# Side-chain changes in a minibinder against a Halomonas SCP-2 protein

## The starting design

The starting design was a helical minibinder of 93 residues, modelled with its first two helices lying against an SCP-2 family sterol carrier protein from Halomonas. All structures were computed, and each reported change in binding reflects a prediction of the interface rather than a measurement.

Target sequence: MTPSTLDKLQTRFDAQAASGMDEVFQFHFSDANSHYLVVKDGSLAVEEGEHDAPSVTLKMSTDTLKGVMNGEINGMTAFMTGKLKATGNVMLATKLGSLFPVG

Starting binder sequence: SSEEARKKAEENRERLRKFLRIMRELIKEIRKKLREEKKGKVERKEVDKDISQFENDMKEGLKVARKKGIIDDEQYHRLRNYFRGIIRKLRAQ

Here is the predicted structure of the unmutated complex.
């Protein structure tokens, strides 16, 4: 992901939707360096690299991430078509839209 | 090849199992939020929003599963009707 993509994650983050959460979302991209998100008590940290104990690991292209984050692709559709693969607590993949709402 | 077809069929079955597990967990979360709404800690419109999102995710997941041949038309209608029944009960509470 580019720096502007990371800035959009911080800007779009909905702290209220993250209330009571304590989760780590590990992203493995087909076309960019890995990143993980630490979502805890309404706060977001975005880090490059691999986390030791992620709650969920999500594999996708950066285009798929943009599509899901922008509401252009339904996350369940991306999962069922194989554009998004998930291991661990896969239910968390459905939370991305509410955590990073469009506009 | 037949090996590629078998591997894809297994991946599709696993994807369906994960989808159904996700649906079950979302129902549990909605029921928990309904209990909080009864206590006055959550507004009803927040619960209704979650129910509507669950319905959309259910519809999209089942539509793709049918299109990809993971479930046939009979299974599609059974699962859709099953989840619609749950949605109706959740909305009535």
């Amino acid at each position: 992901m580019t720096p502007s993509t990371l800035d959009k994650l911080q800007t779009r983050f909905d702290a209220q939707a993250a209330s009571g959460m304590d989760e780590v979302f590990q992203f493995h991209f087909s076309d960019a360096n890995s990143h993980y998100l630490v979502v805890k008590d309404g706060s977001l940290a975005v880090e490059e690299g691999e986390h030791d104990a992620p709650s969920v690991t999500l594999k996708m292209s950066t285009d798929t991430l943009k599509g899901v984050m922008n509401g252009e692709i339904n996350g369940m559709t991306a999962f069922m078509t194989g554009k998004l693969k998930a291991t661990g607590n896969v239910m968390l993949a459905t939370k991305l839209g509410s955590l990073f709402p469009v506009g | 090849s037949s090996e590629e077809a078998r591997k894809k069929a297994e991946e599709n079955r696993e994807r369906l199992r994960k989808f159904l597990r996700i649906m079950r967990e979302l129902i549990k979360e909605i029921r928990k939020k309904l209990r909080e709404e009864k206590k006055g800690k959550v507004e009803r419109k927040e619960v209704d929003k979650d129910i509507s999102q669950f319905e959309n995710d259910m519809k999209e997941g089942l539509k793709v599963a049918r299109k990809k041949g993971i479930i046939d038309d009979e299974q599609y209608h059974r699962l859709r009707n099953y989840f619609r029944g749950i949605i109706r009960k959740l909305r009535a509470q």

On binder helix 1, R15 lay against target F79 and M80, while K18 touched target F79 and hydrogen-bonded to the backbone of A86, a strand residue. Binder F19 covered target M76 and M80, and binder I22 met target M76, V90 and M91. Binder L26 and E29 also rested on target M91, with E29 forming a salt bridge to target K95.

On binder helix 2, D57 hydrogen-bonded to the target loop residue N74 and touched M76. Binder E60 lay beside target N74 and hydrogen-bonded to T77, and binder V64 sat against target T77, M80 and T81.

Each variant carried one change to the binder and was compared with the working design, the best up to that point.

## Polar contacts with target N74 and K95

The predicted effect of D57S, in helix 2, was negative. Aspartate had hydrogen-bonded to target N74 and leaned on M76, whereas serine lost the bond and only grazed the methionine. Its shorter side chain probably could not reach far enough to replace the carboxylate.

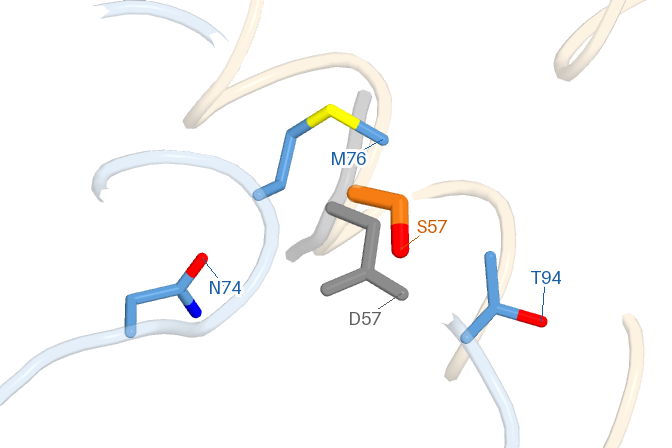
Binder D57S beside target N74, M76 and T94, with the old side chain in gray, the new one in orange and target residues in blue. These views use one predicted model apiece and draw its polar contacts as dashes; only those that persist from model to model count as bonds in the text.

With E29S, in helix 1, the modelled complex seemed just as tightly bound. Serine made no lasting contact with the target, giving up both the salt bridge to K95 and the contact with M91. That charge pair apparently contributed little, as is common where water competes for charged groups. The change was not kept.

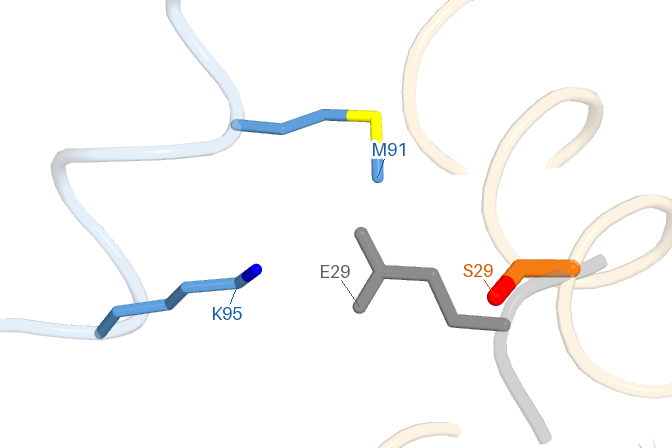
Binder E29S with target M91 and K95.

## Helix 1 along the target's methionine-rich surface

For the M23W variant, predicted affinity fell sharply. Methionine had only brushed target M76, and with tryptophan the complex could not be modelled reliably. The large, rigid indole may have crowded either the interface or the neighboring binder helices.

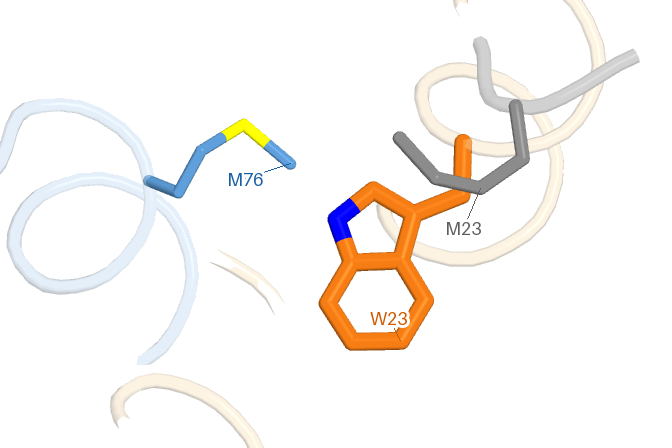
Binder M23W near target M76.

Introduced into the working design, F19A loosened computed binding. Phenylalanine had covered target M76 and M80, but alanine touched F79 instead. Binder I22 also left target M76, while binder M23 moved against it and binder L26 reached target T94. These new contacts apparently did not compensate for removing the ring from the two methionines.

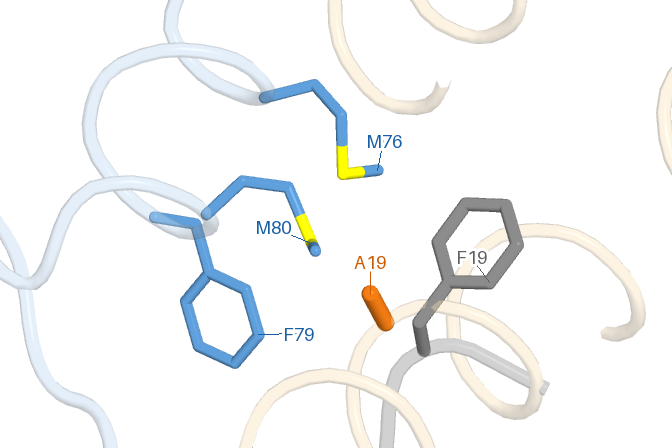
Binder F19A with target M76, F79 and M80.

E29Q made for an essentially unchanged binder in the prediction. Glutamine retained the length of glutamate without its charge, lost the salt bridge to target K95 and only skimmed M91. Like serine, it suggested that the charge here was dispensable, and it was not adopted.

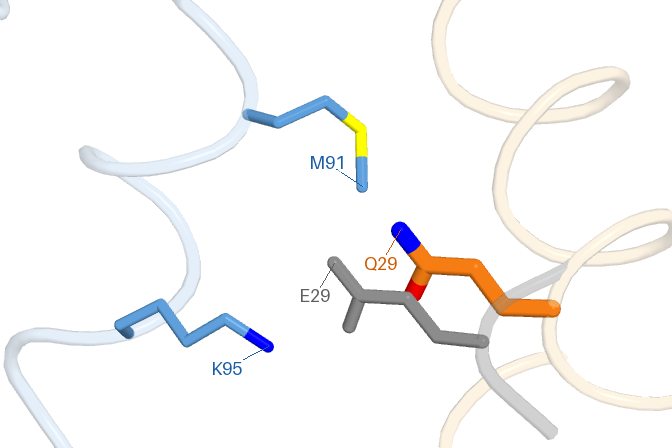
Binder E29Q with target M91 and K95.

Following F19Y, the binder was expected to hold the target about as strongly as before. Tyrosine lay against target M76 and M80 just as phenylalanine had. Aromatic faces pair well with polarizable methionine side chains, and the added hydroxyl seemed to bring neither cost nor benefit. The working design retained F19.

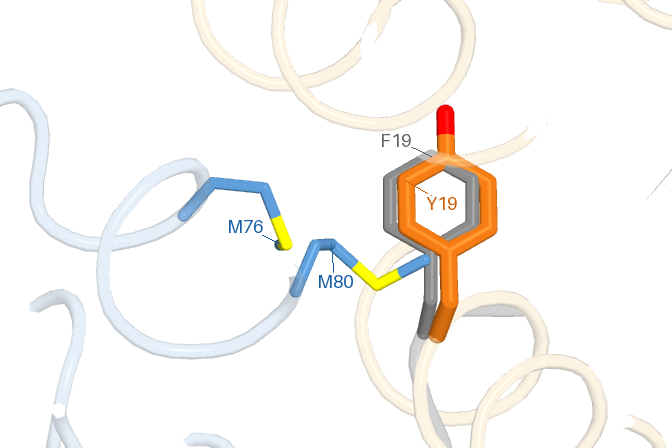
Binder F19Y with target M76 and M80.

R15Y had a negative effect on predicted binding. Arginine had stretched across target F79 and M80, whereas tyrosine met only M80, and the binder shifted on the target. Binder K18 traded target F79 for M80, binder F19 left target M76, and binder L26 replaced I22 against target V90. Binder E29 also reached target N89. A long, flexible side chain may have suited position 15 better than a rigid ring, although the shift obscured which loss mattered.

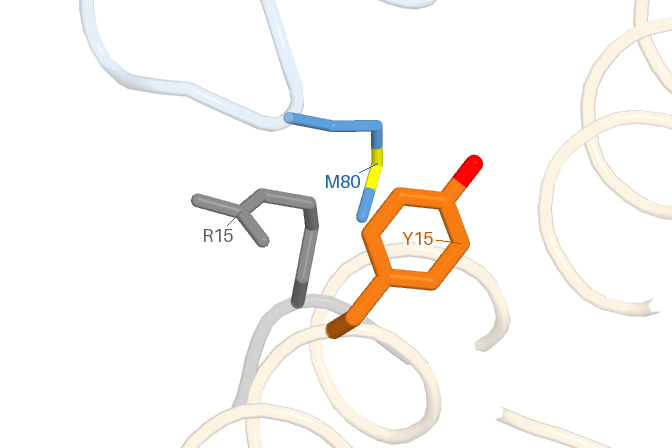
Binder R15Y with target M80, the old binder laid onto the new pose.

With L26I, the predicted complex appeared about as tightly bound as the working design. Leucine had rested on target M91, but its β-branched isomer made only glancing contact, and binder I22 lost touch with target M76. A close fit at position 26 therefore seemed unnecessary, at least between these two hydrophobic residues. Leucine was retained.

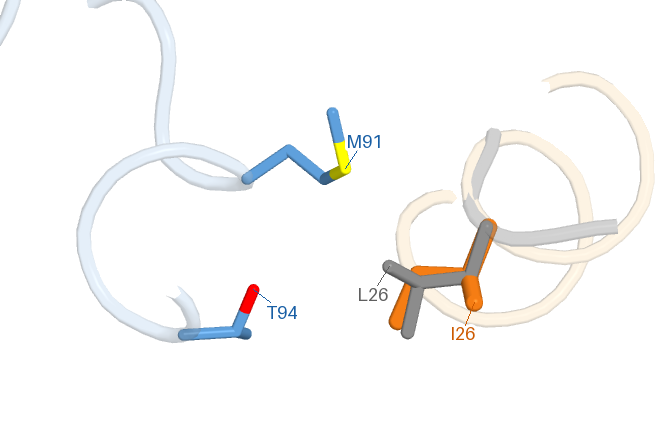
Binder L26I with target M91 and T94.

For the E25K variant, computed affinity stayed level. Glutamate had scarcely reached target M91, while lysine settled against it, presumably through its aliphatic stem. The closer contact and reversed charge together brought no net gain, and the change was not carried forward.

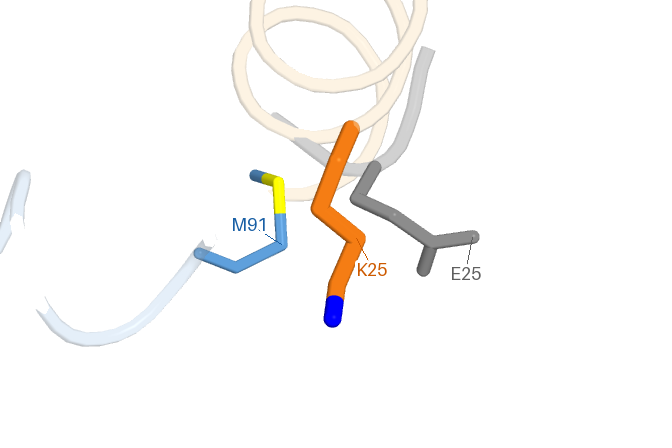
Binder E25K with target M91.

Placed in the working design, M23A weakened predicted binding. The faint contact with target M76 disappeared and the binder changed its seating. Binder L26 gained target V90 and T94, and binder I30 gained target M91. However, binder K18 left target F79, and binder D57 and E60 both released target N74. Since tryptophan had also fared poorly, M23 may have acted as a spacer of suitable size that kept the other contacts in register.

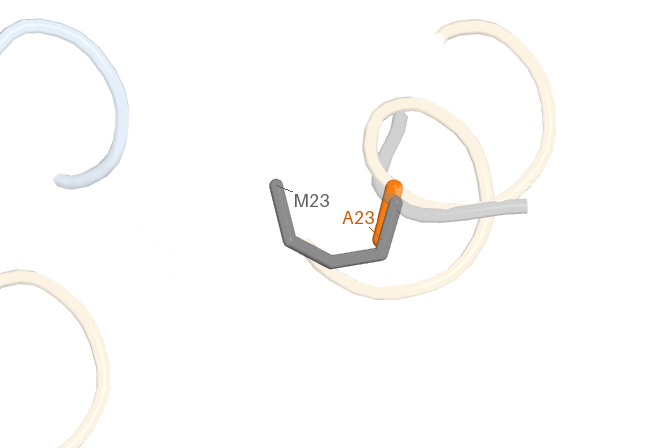
Binder M23A, with the old binder laid onto the new pose and no target residue close enough to be drawn.

F19L made for a worse binder in the model. Leucine still lay against target M76 and M80, so the contacts alone did not explain the decline. Given that tyrosine had been tolerated, a broad, flat ring probably fitted these methionines better than a smaller aliphatic group.

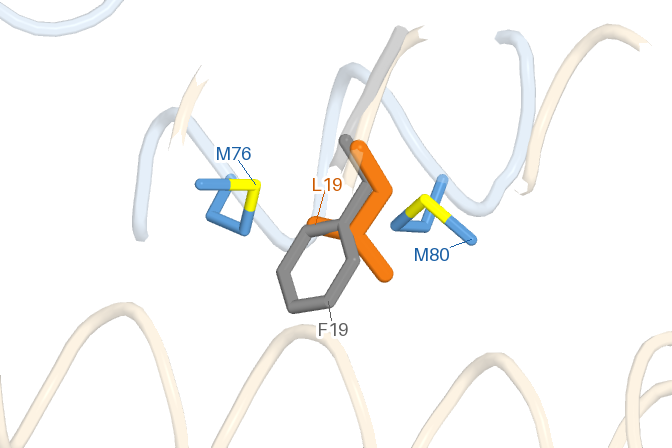
Binder F19L with target M76 and M80.

Following F19I, the binder was predicted to bind far more weakly. Where phenylalanine had bridged target M76 and M80, the isoleucine variant yielded no trustworthy placement, so its contacts could not be read. Isoleucine lacks the ring and also branches close to the helix backbone, which might explain why it fared worse than leucine or alanine.

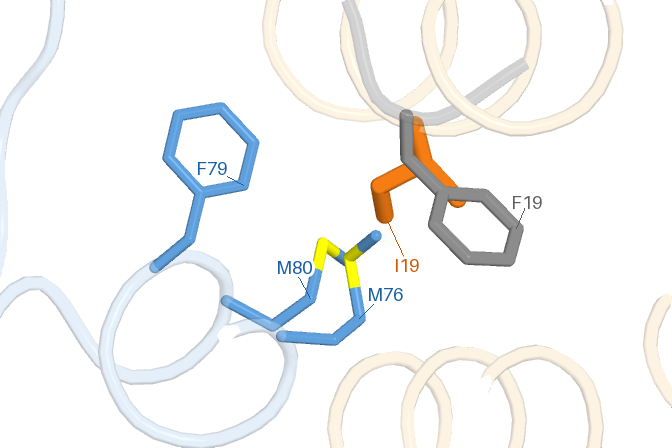
Binder F19I with target M76, F79 and M80, the variant laid onto the earlier design's pose.

## Positions in helices 3 and 2

The computed effect of Q75R, in helix 3, was positive. Neither glutamine nor arginine made a persistent contact with the target, so the contacts offered no explanation. An indirect influence on the binder's own helices or charge distribution was possible but unproven. R75 entered the working design and was present in subsequent variants.

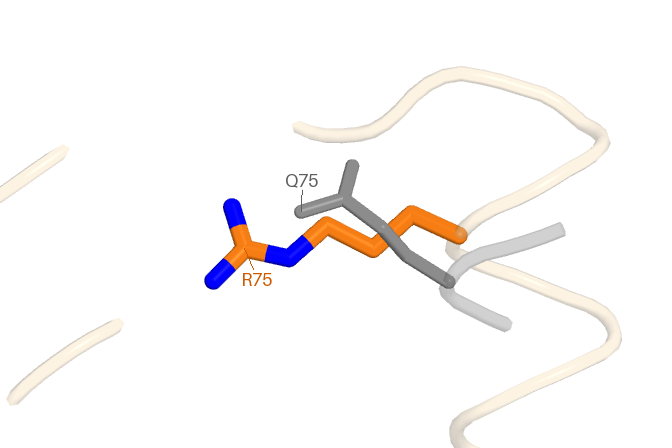
Binder Q75R, with no target residue close enough to be drawn.

With G61R, in helix 2, the modelled complex seemed much more loosely bound. Glycine had sat just within reach of target M76 and M80, and with arginine no dependable arrangement was found. A long, charged side chain probably had no room against this hydrophobic surface.

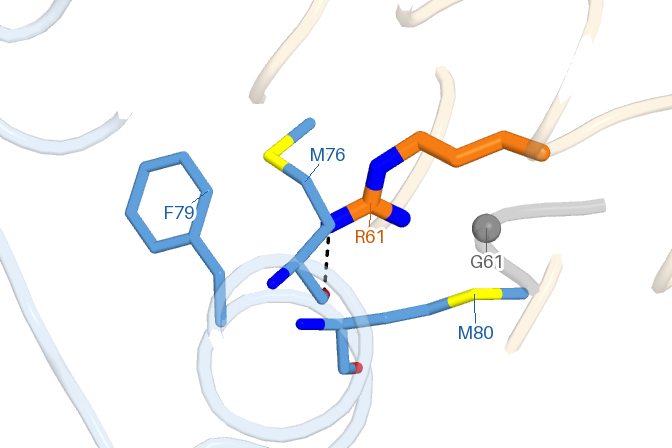
Binder G61R with target M76, F79 and M80.

For the G61I variant, predicted affinity dropped steeply. Isoleucine made fuller contact with target M76 and M80 than glycine had, while binder I22 gained target F79 and binder I70 gained target M80. Binder R15, however, lost its contact with target F79 and a hydrogen bond that it made to that residue's backbone in the working design. Binder K18 lost its bond to the target A86 backbone. Taken with the arginine result, this suggested that bulk at position 61, even hydrophobic bulk, disturbed the close fit of the helices.

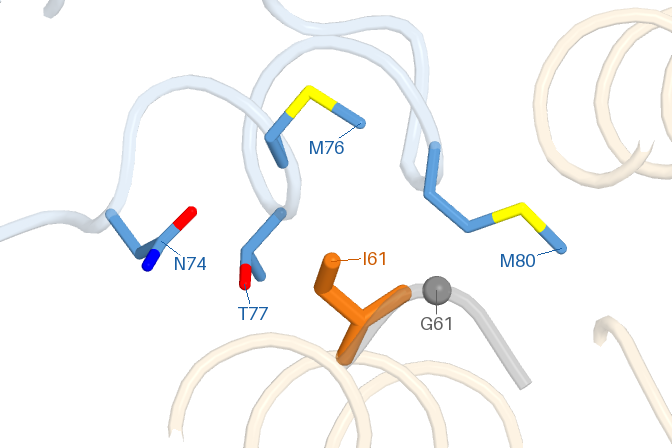
Binder G61I with target N74, M76, T77 and M80.

## Helix 1 beside target V90 and M91

Built into the working design, R21Y tightened predicted binding. Arginine had only grazed target V90, whereas tyrosine lay against both V90 and M91. The ring probably covered this nonpolar patch better than the charged side chain had, outweighing the loss of the hydrogen bond from binder R15 to the target F79 backbone. Y21 was carried forward alongside R75.

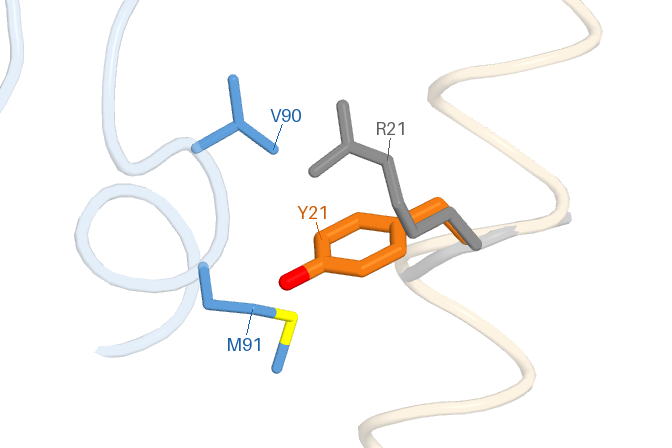
Binder R21Y with target V90 and M91.

Relative to this tyrosine-bearing design, Y21I made for a much worse binder in the prediction. Isoleucine gave up target V90 and M91 and found no stable partner in their place. Hydrophobicity alone was apparently insufficient without the reach and flat face of the ring, and tyrosine was retained.

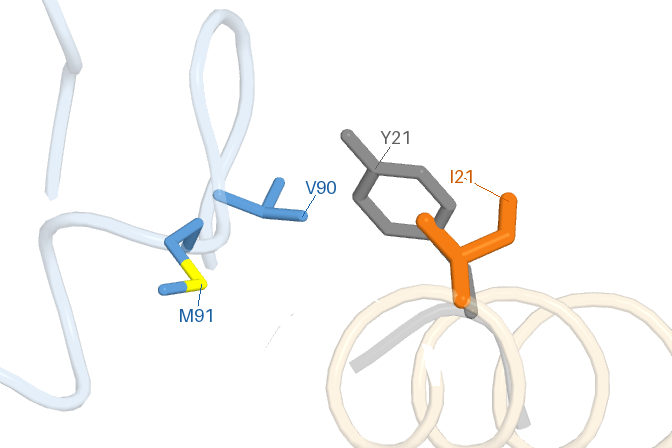
Binder Y21I with target V90 and M91.

## The resulting complex

The best design overall combined R21Y and Q75R. It was predicted to bind far better than the starting design, and its interface was modelled with confidence. Most of the original contacts persisted, with binder Y21 added against target V90 and M91. Binder E25 now also rested on target M91, while binder E29 kept only its salt bridge to target K95.

Final binder sequence: SSEEARKKAEENRERLRKFLYIMRELIKEIRKKLREEKKGKVERKEVDKDISQFENDMKEGLKVARKKGIIDDERYHRLRNYFRGIIRKLRAQ

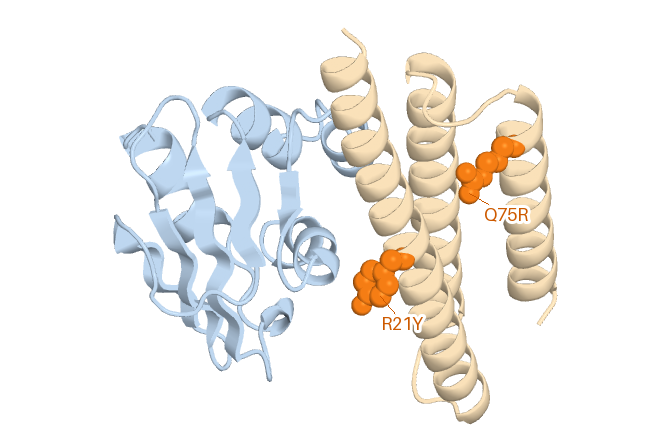
The whole final complex, with the target in pale blue, the binder in pale orange and the side chains that differ from the start as orange spheres.

## Preferences of the target surface

The predictions favored aromatic rings on the target's hydrophobic patches: phenylalanine or tyrosine at binder position 19 against M76 and M80, and tyrosine at binder position 21 against V90 and M91. They also preferred binder R15 to tyrosine beside target F79 and M80, and binder D57 to serine beside target N74. Binder G61 and M23 were favored despite their slight target contacts, probably for their size, and binder R75 for reasons that remained unclear.

Binder K18, I22, E60 and V64 helped form the modelled interface but were not varied. Binder positions 25, 26 and 29 tolerated the changes tried, including loss of the salt bridge to target K95. The predictions argued against aliphatic replacements for either ring, a much larger or smaller residue at position 23, and bulky side chains at position 61, even one that added contact with the target.